# Mutations in a minibinder against a DUF4258 domain-containing protein

The starting design was an 86-residue minibinder that laid its second strand alongside a strand of the target, a DUF4258 domain-containing protein. All structures and mutational effects described here came from computation, and none was measured experimentally.

Target sequence: MGFLPSDVNLKNNTTTFNLEKFIKVKVRRSEFDLSSHAHRDRQEEQITISEIEQALLVGDIIEQYPDDPRGGSCLVAANVENKPIHVVCGKRDNRLLIVTVYRPKLPTWKSYKKRAKELKSRV

Starting design: PLDDADEDTPEEKLATLRQQMREFRRLIRDIEAGRITGPVVISYFNPDGLYRRQSVEGSAAARLRVLRRRYREAVRQAREVRRQLQ

Structure prediction before any mutation:
Amino acid sequence: MGFLPSDVNLKNNTTTFNLEKFIKVKVRRSEFDLSSHAHRDRQEEQITISEIEQALLVGDIIEQYPDDPRGGSCLVAANVENKPIHVVCGKRDNRLLIVTVYRPKLPTWKSYKKRAKELKSRV
Amino acid sequence: PLDDADEDTPEEKLATLRQQMREFRRLIRDIEAGRITGPVVISYFNPDGLYRRQSVEGSAAARLRVLRRRYREAVRQAREVRRQLQ
Repeated sequence: MGFLPSDVNLKNNTTTFNLEKFIKVKVRRSEFDLSSHAHRDRQEEQITISEIEQALLVGDIIEQYPDDPRGGSCLVAANVENKPIHVVCGKRDNRLLIVTVYRPKLPTWKSYKKRAKELKSRV
Repeated sequence: PLDDADEDTPEEKLATLRQQMREFRRLIRDIEAGRITGPVVISYFNPDGLYRRQSVEGSAAARLRVLRRRYREAVRQAREVRRQLQ
């Protein structure tokens, strides 16, 4: 016999954190920060703040990095105006921190969201 | 990729601050003239050095108060960076 009746549903609020929803809410409210690294890199890659916002709104979380000692993060991948963008971001207090931004390129990435580690015998 | 914690060089930060000052002056003029009646979204350096995104909302007077404050902050930050270069 468990500690709770079998009909207890703990999906709401306290036991399930929805990172995807958090990201979208914070982007829509303009409640996010860029690290100095992310701000510099996006300028060098000619990635606009608007492109970053759209990537976070329409993109997919493709990797998660919970082990970061300064707080967890995830990798969001999107294709915005036919150009691939990766955004590493995570929750910090009540805001979203954008840790890094870049365009995925070979050899590390075969496509905008697929790493090149799957099979390498042909290349 | 490598999490490079490098910050902007003083020259790069100064360039960003000057761009912010130009943008804030433009927004202030447009709000004063009634050309912008809704929220505006800005970016600025917070005290921790992060590049912060903020939606500036409310009445024209409320929006102008925030923008004028952000402008003065950018001016102070630019002076500080310029002293480091000099």

Binder Y51 and R53 formed backbone hydrogen bonds with target L34 and F32, respectively. Binder L50 and R52 lay against target D33, and salt bridges joined binder R52 to target D33 and binder R53 to target E53. From the binder's second helix, E12 paired with target R40 and T16 hydrogen-bonded to target H39. Each trial was compared with the incumbent, the best design up to that point.

Trial 1. L50→A lowered predicted affinity sharply. The leucine had rested against target D33, and the alanine variant could not be placed reliably on the target. A lone methyl group probably offered too little surface to support the paired strands.

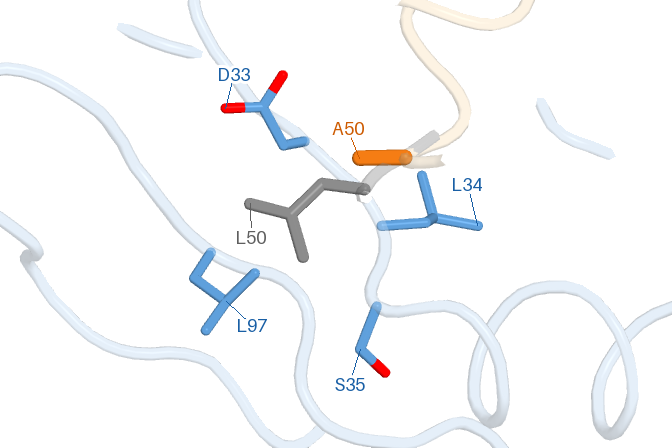
L50→A is shown near target D33, L34, S35 and L97, with the old side chain in gray, the new one in orange and target residues in blue. Dashes in these pictures mark polar contacts in a single prediction; the description keeps to bonds found in a majority of the models.

Trial 2. D3→R + R52→A was predicted to impair binding severely, and no dependable binding arrangement emerged. Binder D3 had made no steady contact, whereas R52 had paired with target D33 and lain against target R95. Losing the arginine was the likelier cause, although the mutations were not tested separately.

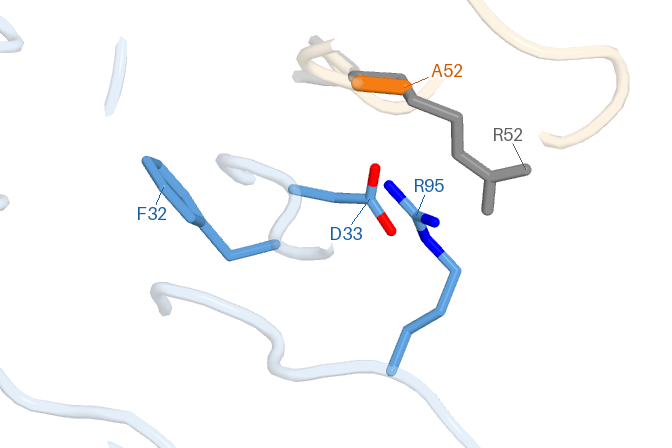
R52→A is shown with target F32, D33 and R95.

Trial 3. With R52→K, predicted affinity was far lower, and the binder's placement was again uncertain. Lysine kept the positive charge, so charge alone seemed insufficient. Arginine's longer reach and flat guanidinium group may have let it pair with target D33 while lying against target R95, despite the latter's like charge.

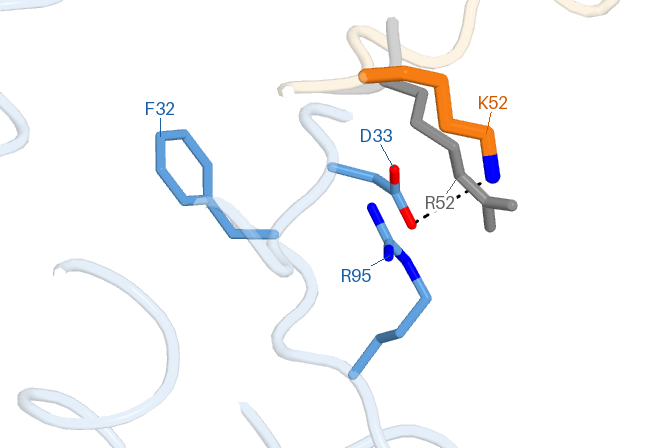
R52→K appears beside target F32, D33 and R95.

Trial 4. R53→K caused a large decrease in predicted affinity and left no trustworthy model of the complex. Besides its salt bridge to target E53, the arginine had nestled against target S30, F32 and I49 and hydrogen-bonded to the backbone of target R95. Lysine's single amino group presumably could not serve those polar partners at once.

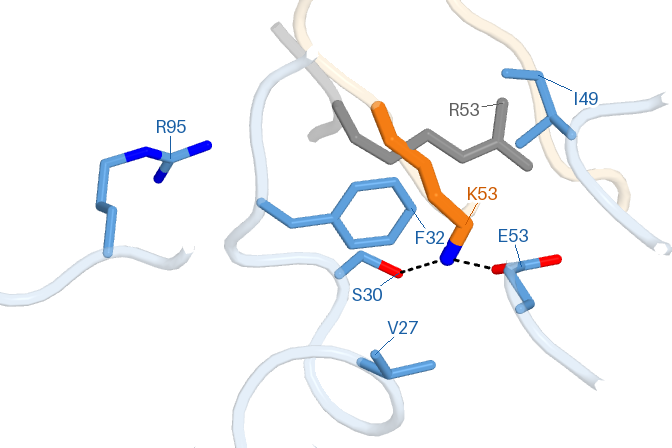
R53→K is shown among target S30, F32, I49, E53 and R95.

Trial 5. L50→V + R52→S also gave far lower predicted affinity, so the starting design remained the incumbent. Both mutations shortened side chains that had covered target D33. The variant had no well-defined position on the target, and the loss could not be divided between them.

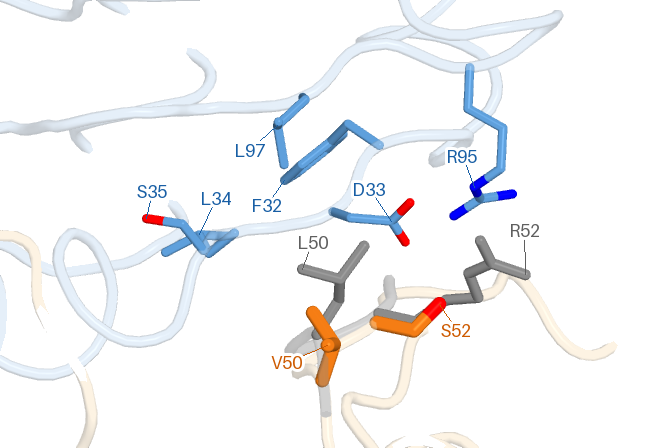
L50→V + R52→S is laid onto the earlier design's pose, near target D33, R95 and L97.

Trial 6. D8→L + S55→L increased predicted affinity greatly, and the variant became the incumbent. In a binder loop, D8 had only grazed target S36, H39 and R40, but leucine settled against them. Binder position 55 stayed at the fringe of target R29 and S30. The contacts pointed to nonpolar packing on the target helix as the source of the gain, though neither mutation was isolated.

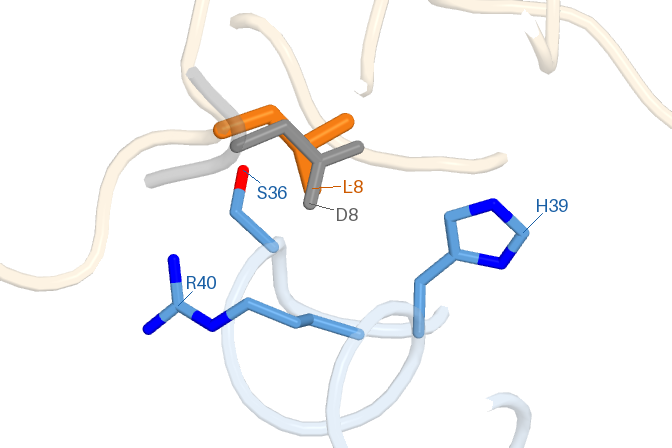
D8→L is shown with target S36, H39 and R40.

Trial 7. R52→S was predicted to impair binding. Serine hydrogen-bonded to target D33 but gave up the salt bridge and the packing against target D33 and R95, apparently a poor exchange. The complex could still be modelled, perhaps because this incumbent had more support elsewhere.

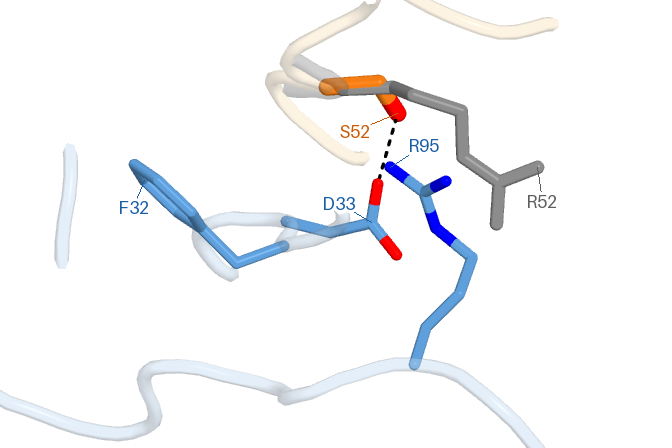
R52→S appears with target F32, D33 and R95.

Trial 8. Predicted affinity fell steeply with Y51→Q + L55→H. Glutamine kept the backbone bond to target L34 and the contact with target H39, even adding a hydrogen bond to the histidine, but it lost tyrosine's packing against target L34 and I49. Binder H55 only brushed target R29. The loss of hydrophobic contact was a plausible cause, though either mutation could have contributed.

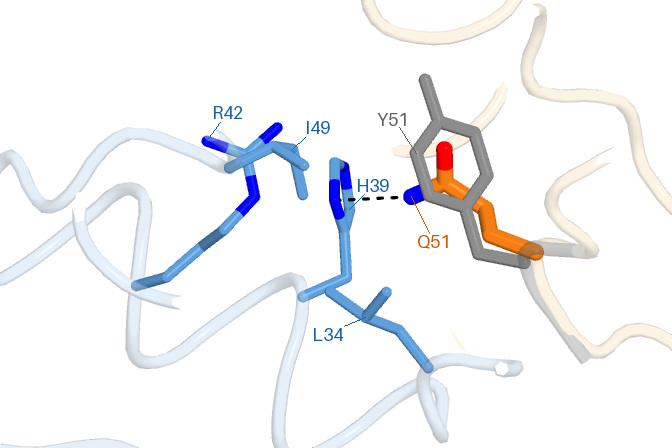
Y51→Q is shown among target L34, H39, R42 and I49.

Trial 9. R52→S + L55→R decreased predicted affinity. Serine again offered only a hydrogen bond to target D33, while the new arginine skimmed target R29 and S30 as leucine had. The outcome resembled that of R52→S alone, suggesting that R55 did little to compensate.

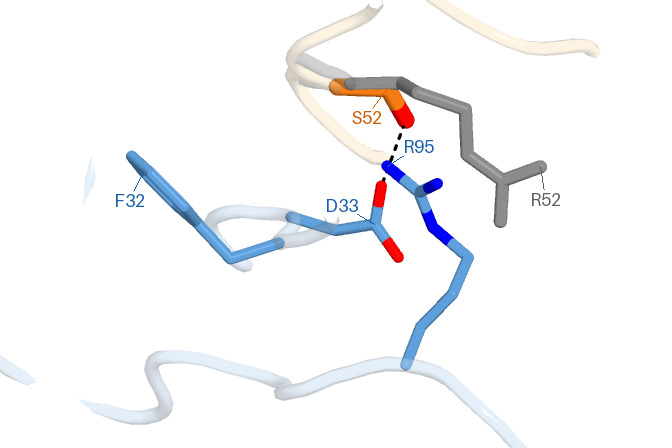
R52→S is drawn beside target F32, D33 and R95.

Trial 10. P1→Q + L2→P left predicted affinity essentially unchanged and was not kept. Binder position 1 had no steady contact before or after, and position 2 lost only a glancing approach to target H37 and R70. This tip of the binder seemed to matter little.

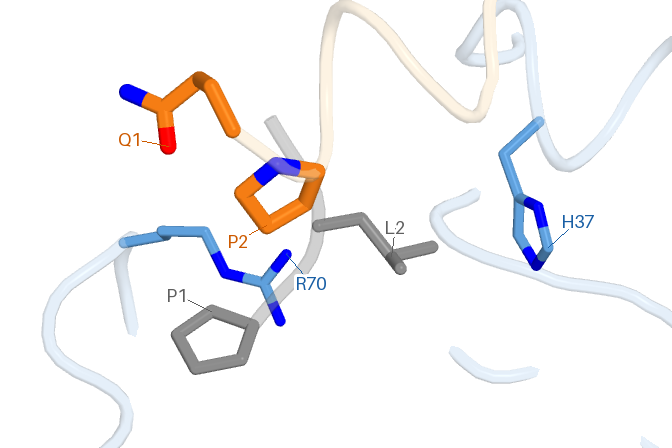
P1→Q + L2→P is shown with target H37 and R70.

Trial 11. V41→A + L55→M was predicted to improve binding, and both mutations were carried forward. Alanine, in the binder's first strand, largely withdrew from target S30, while methionine took up close contact there. Binder D6 also gained a hydrogen bond to target H37. The smaller residue may have made room for the flexible methionine, but their separate effects were unknown.

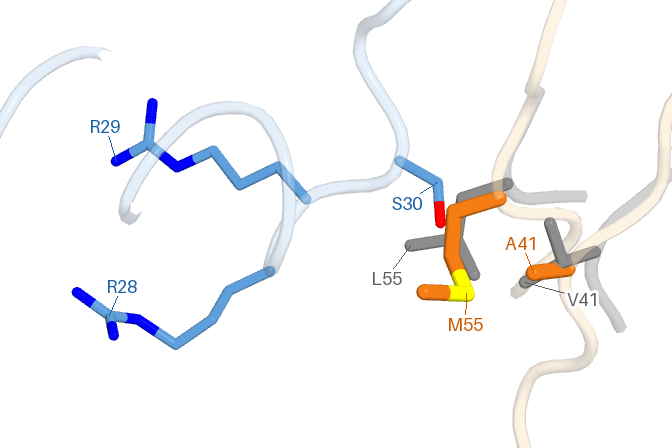
V41→A + L55→M appears near target R28, R29 and S30.

Trial 12. With R52→D, predicted affinity was much lower. Aspartate still lay against target D33, but the salt bridge gave way to a close meeting of negative charges, which probably repelled each other. The bond from binder D6 to target H37 also disappeared.

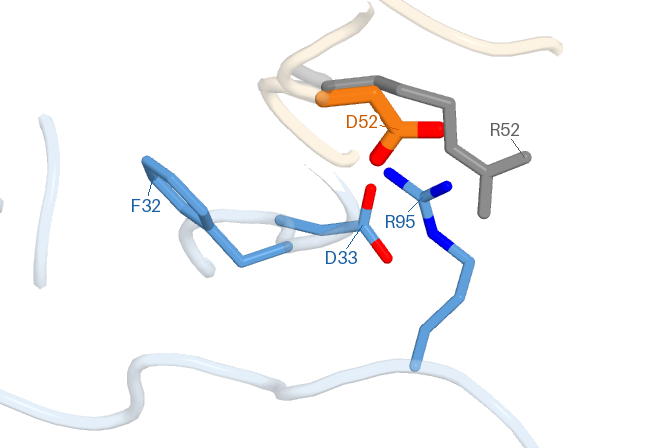
R52→D is shown with target F32, D33 and R95.

Trial 13. R52→G lowered predicted affinity. Lacking a side chain, glycine made only faint contact with target F32, D33 and R95. Backbone hydrogen bonds appeared from binder G49 to target S36 and from binder Q54 to target S30, but they seemingly did not make up for arginine's packing and salt bridge.

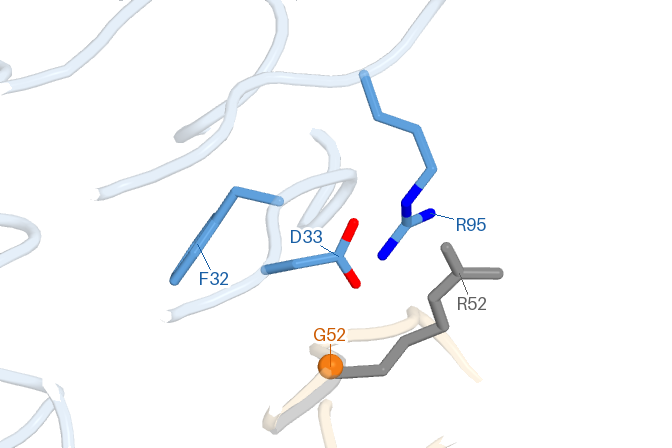
R52→G is drawn near target F32, D33 and R95.

Trial 14. Y51→I raised predicted affinity and gave a new incumbent. Like tyrosine, isoleucine kept the backbone bond to target L34 and rested against target H39, so its own contacts did not explain the gain. Elsewhere, binder L8 gained packing against target S36, binder L50 met target L97, and binder Q19 hydrogen-bonded to target Q43. Binder E12 also no longer sat near the like charge of target E44. A compact, β-branched residue suited to strands may have let the whole interface settle better.

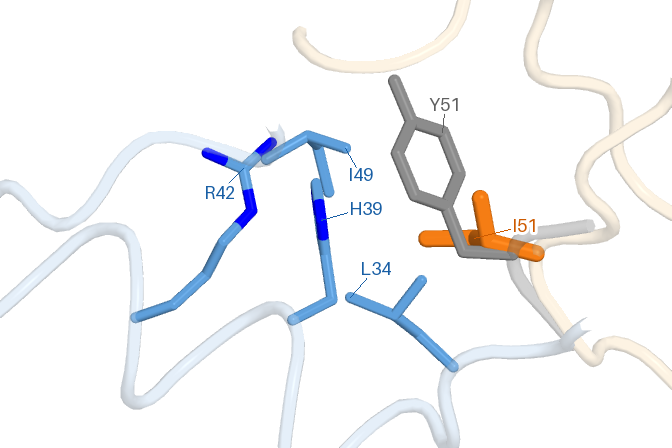
Y51→I appears among target L34, H39, R42 and I49.

Trial 15. R52→E was predicted to impair binding. Glutamate preserved the packing against target D33 and R95 but replaced the salt bridge with a negative charge close to D33. Filling the space was apparently not enough without a complementary charge.

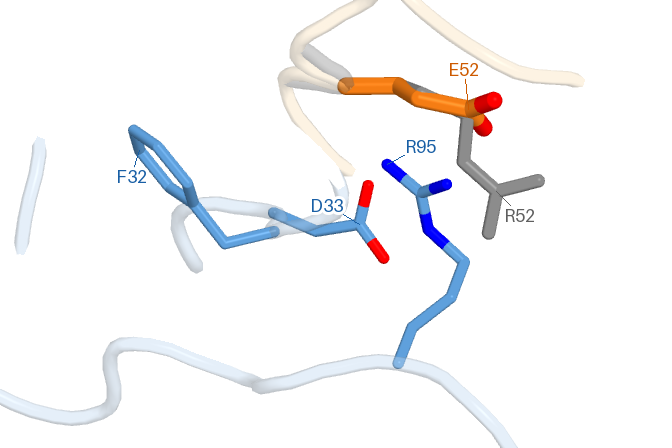
R52→E is shown beside target F32, D33 and R95.

Trial 16. Predicted affinity decreased with I51→E. Glutamate kept the backbone bond to target L34 and added a hydrogen bond to target H39 and a salt bridge to target R42. However, its packing against H39 lapsed, as did that of binder L50 against target D33 and L97, along with the bond from binder Q19 to target Q43. The new polar contacts probably did not repay the lost packing and the cost of stripping water from a charge.

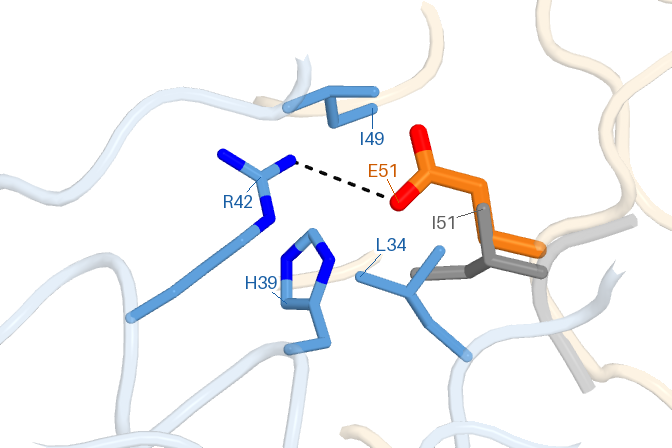
I51→E is drawn with target L34, H39, R42 and I49.

The best design overall came from trial 14 and differed from the start by D8→L + V41→A + Y51→I + S55→M. Its predicted affinity was far higher than the starting design's, and its interface was modelled with confidence.

Final design: PLDDADELTPEEKLATLRQQMREFRRLIRDIEAGRITGPVAISYFNPDGLIRRQMVEGSAAARLRVLRRRYREAVRQAREVRRQLQ

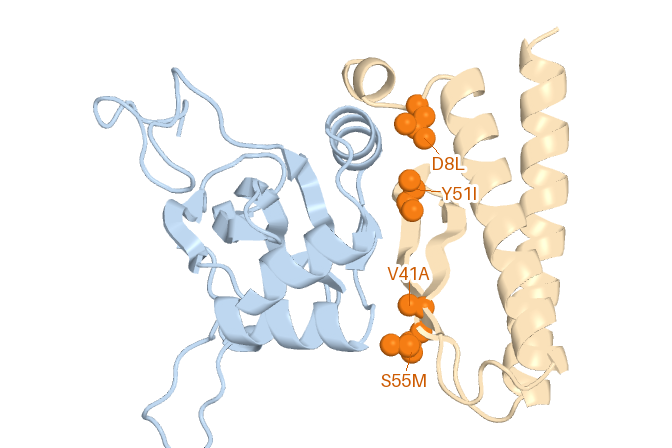
The whole final complex is shown with the target in pale blue, the binder in pale orange and the side chains that differ from the start as orange spheres.

Against this target, the predictions favored a binder strand paired with the backbone of target F32 and L34, with binder positions 50 to 53 carrying the core of the interface. They preferred leucine at 50, against target D33 and L97, and a compact hydrophobic residue, isoleucine, at 51, against target H39. Arginine was favored at both 52 and 53, where it combined packing with salt bridges to target D33 and E53.

Around that core, the best design had leucine at 8 against the target helix, and methionine at 55 with alanine at 41 near target S30, although these mutations were tested only in pairs. Binder E12, T16 and Q19 supplied polar partners for target R40, H39 and Q43 but were never varied. The predictions argued against shortening binder L50, substituting lysine for either arginine, placing a small or acidic residue at 52, or trading hydrophobic packing at 51 for additional polar bonds.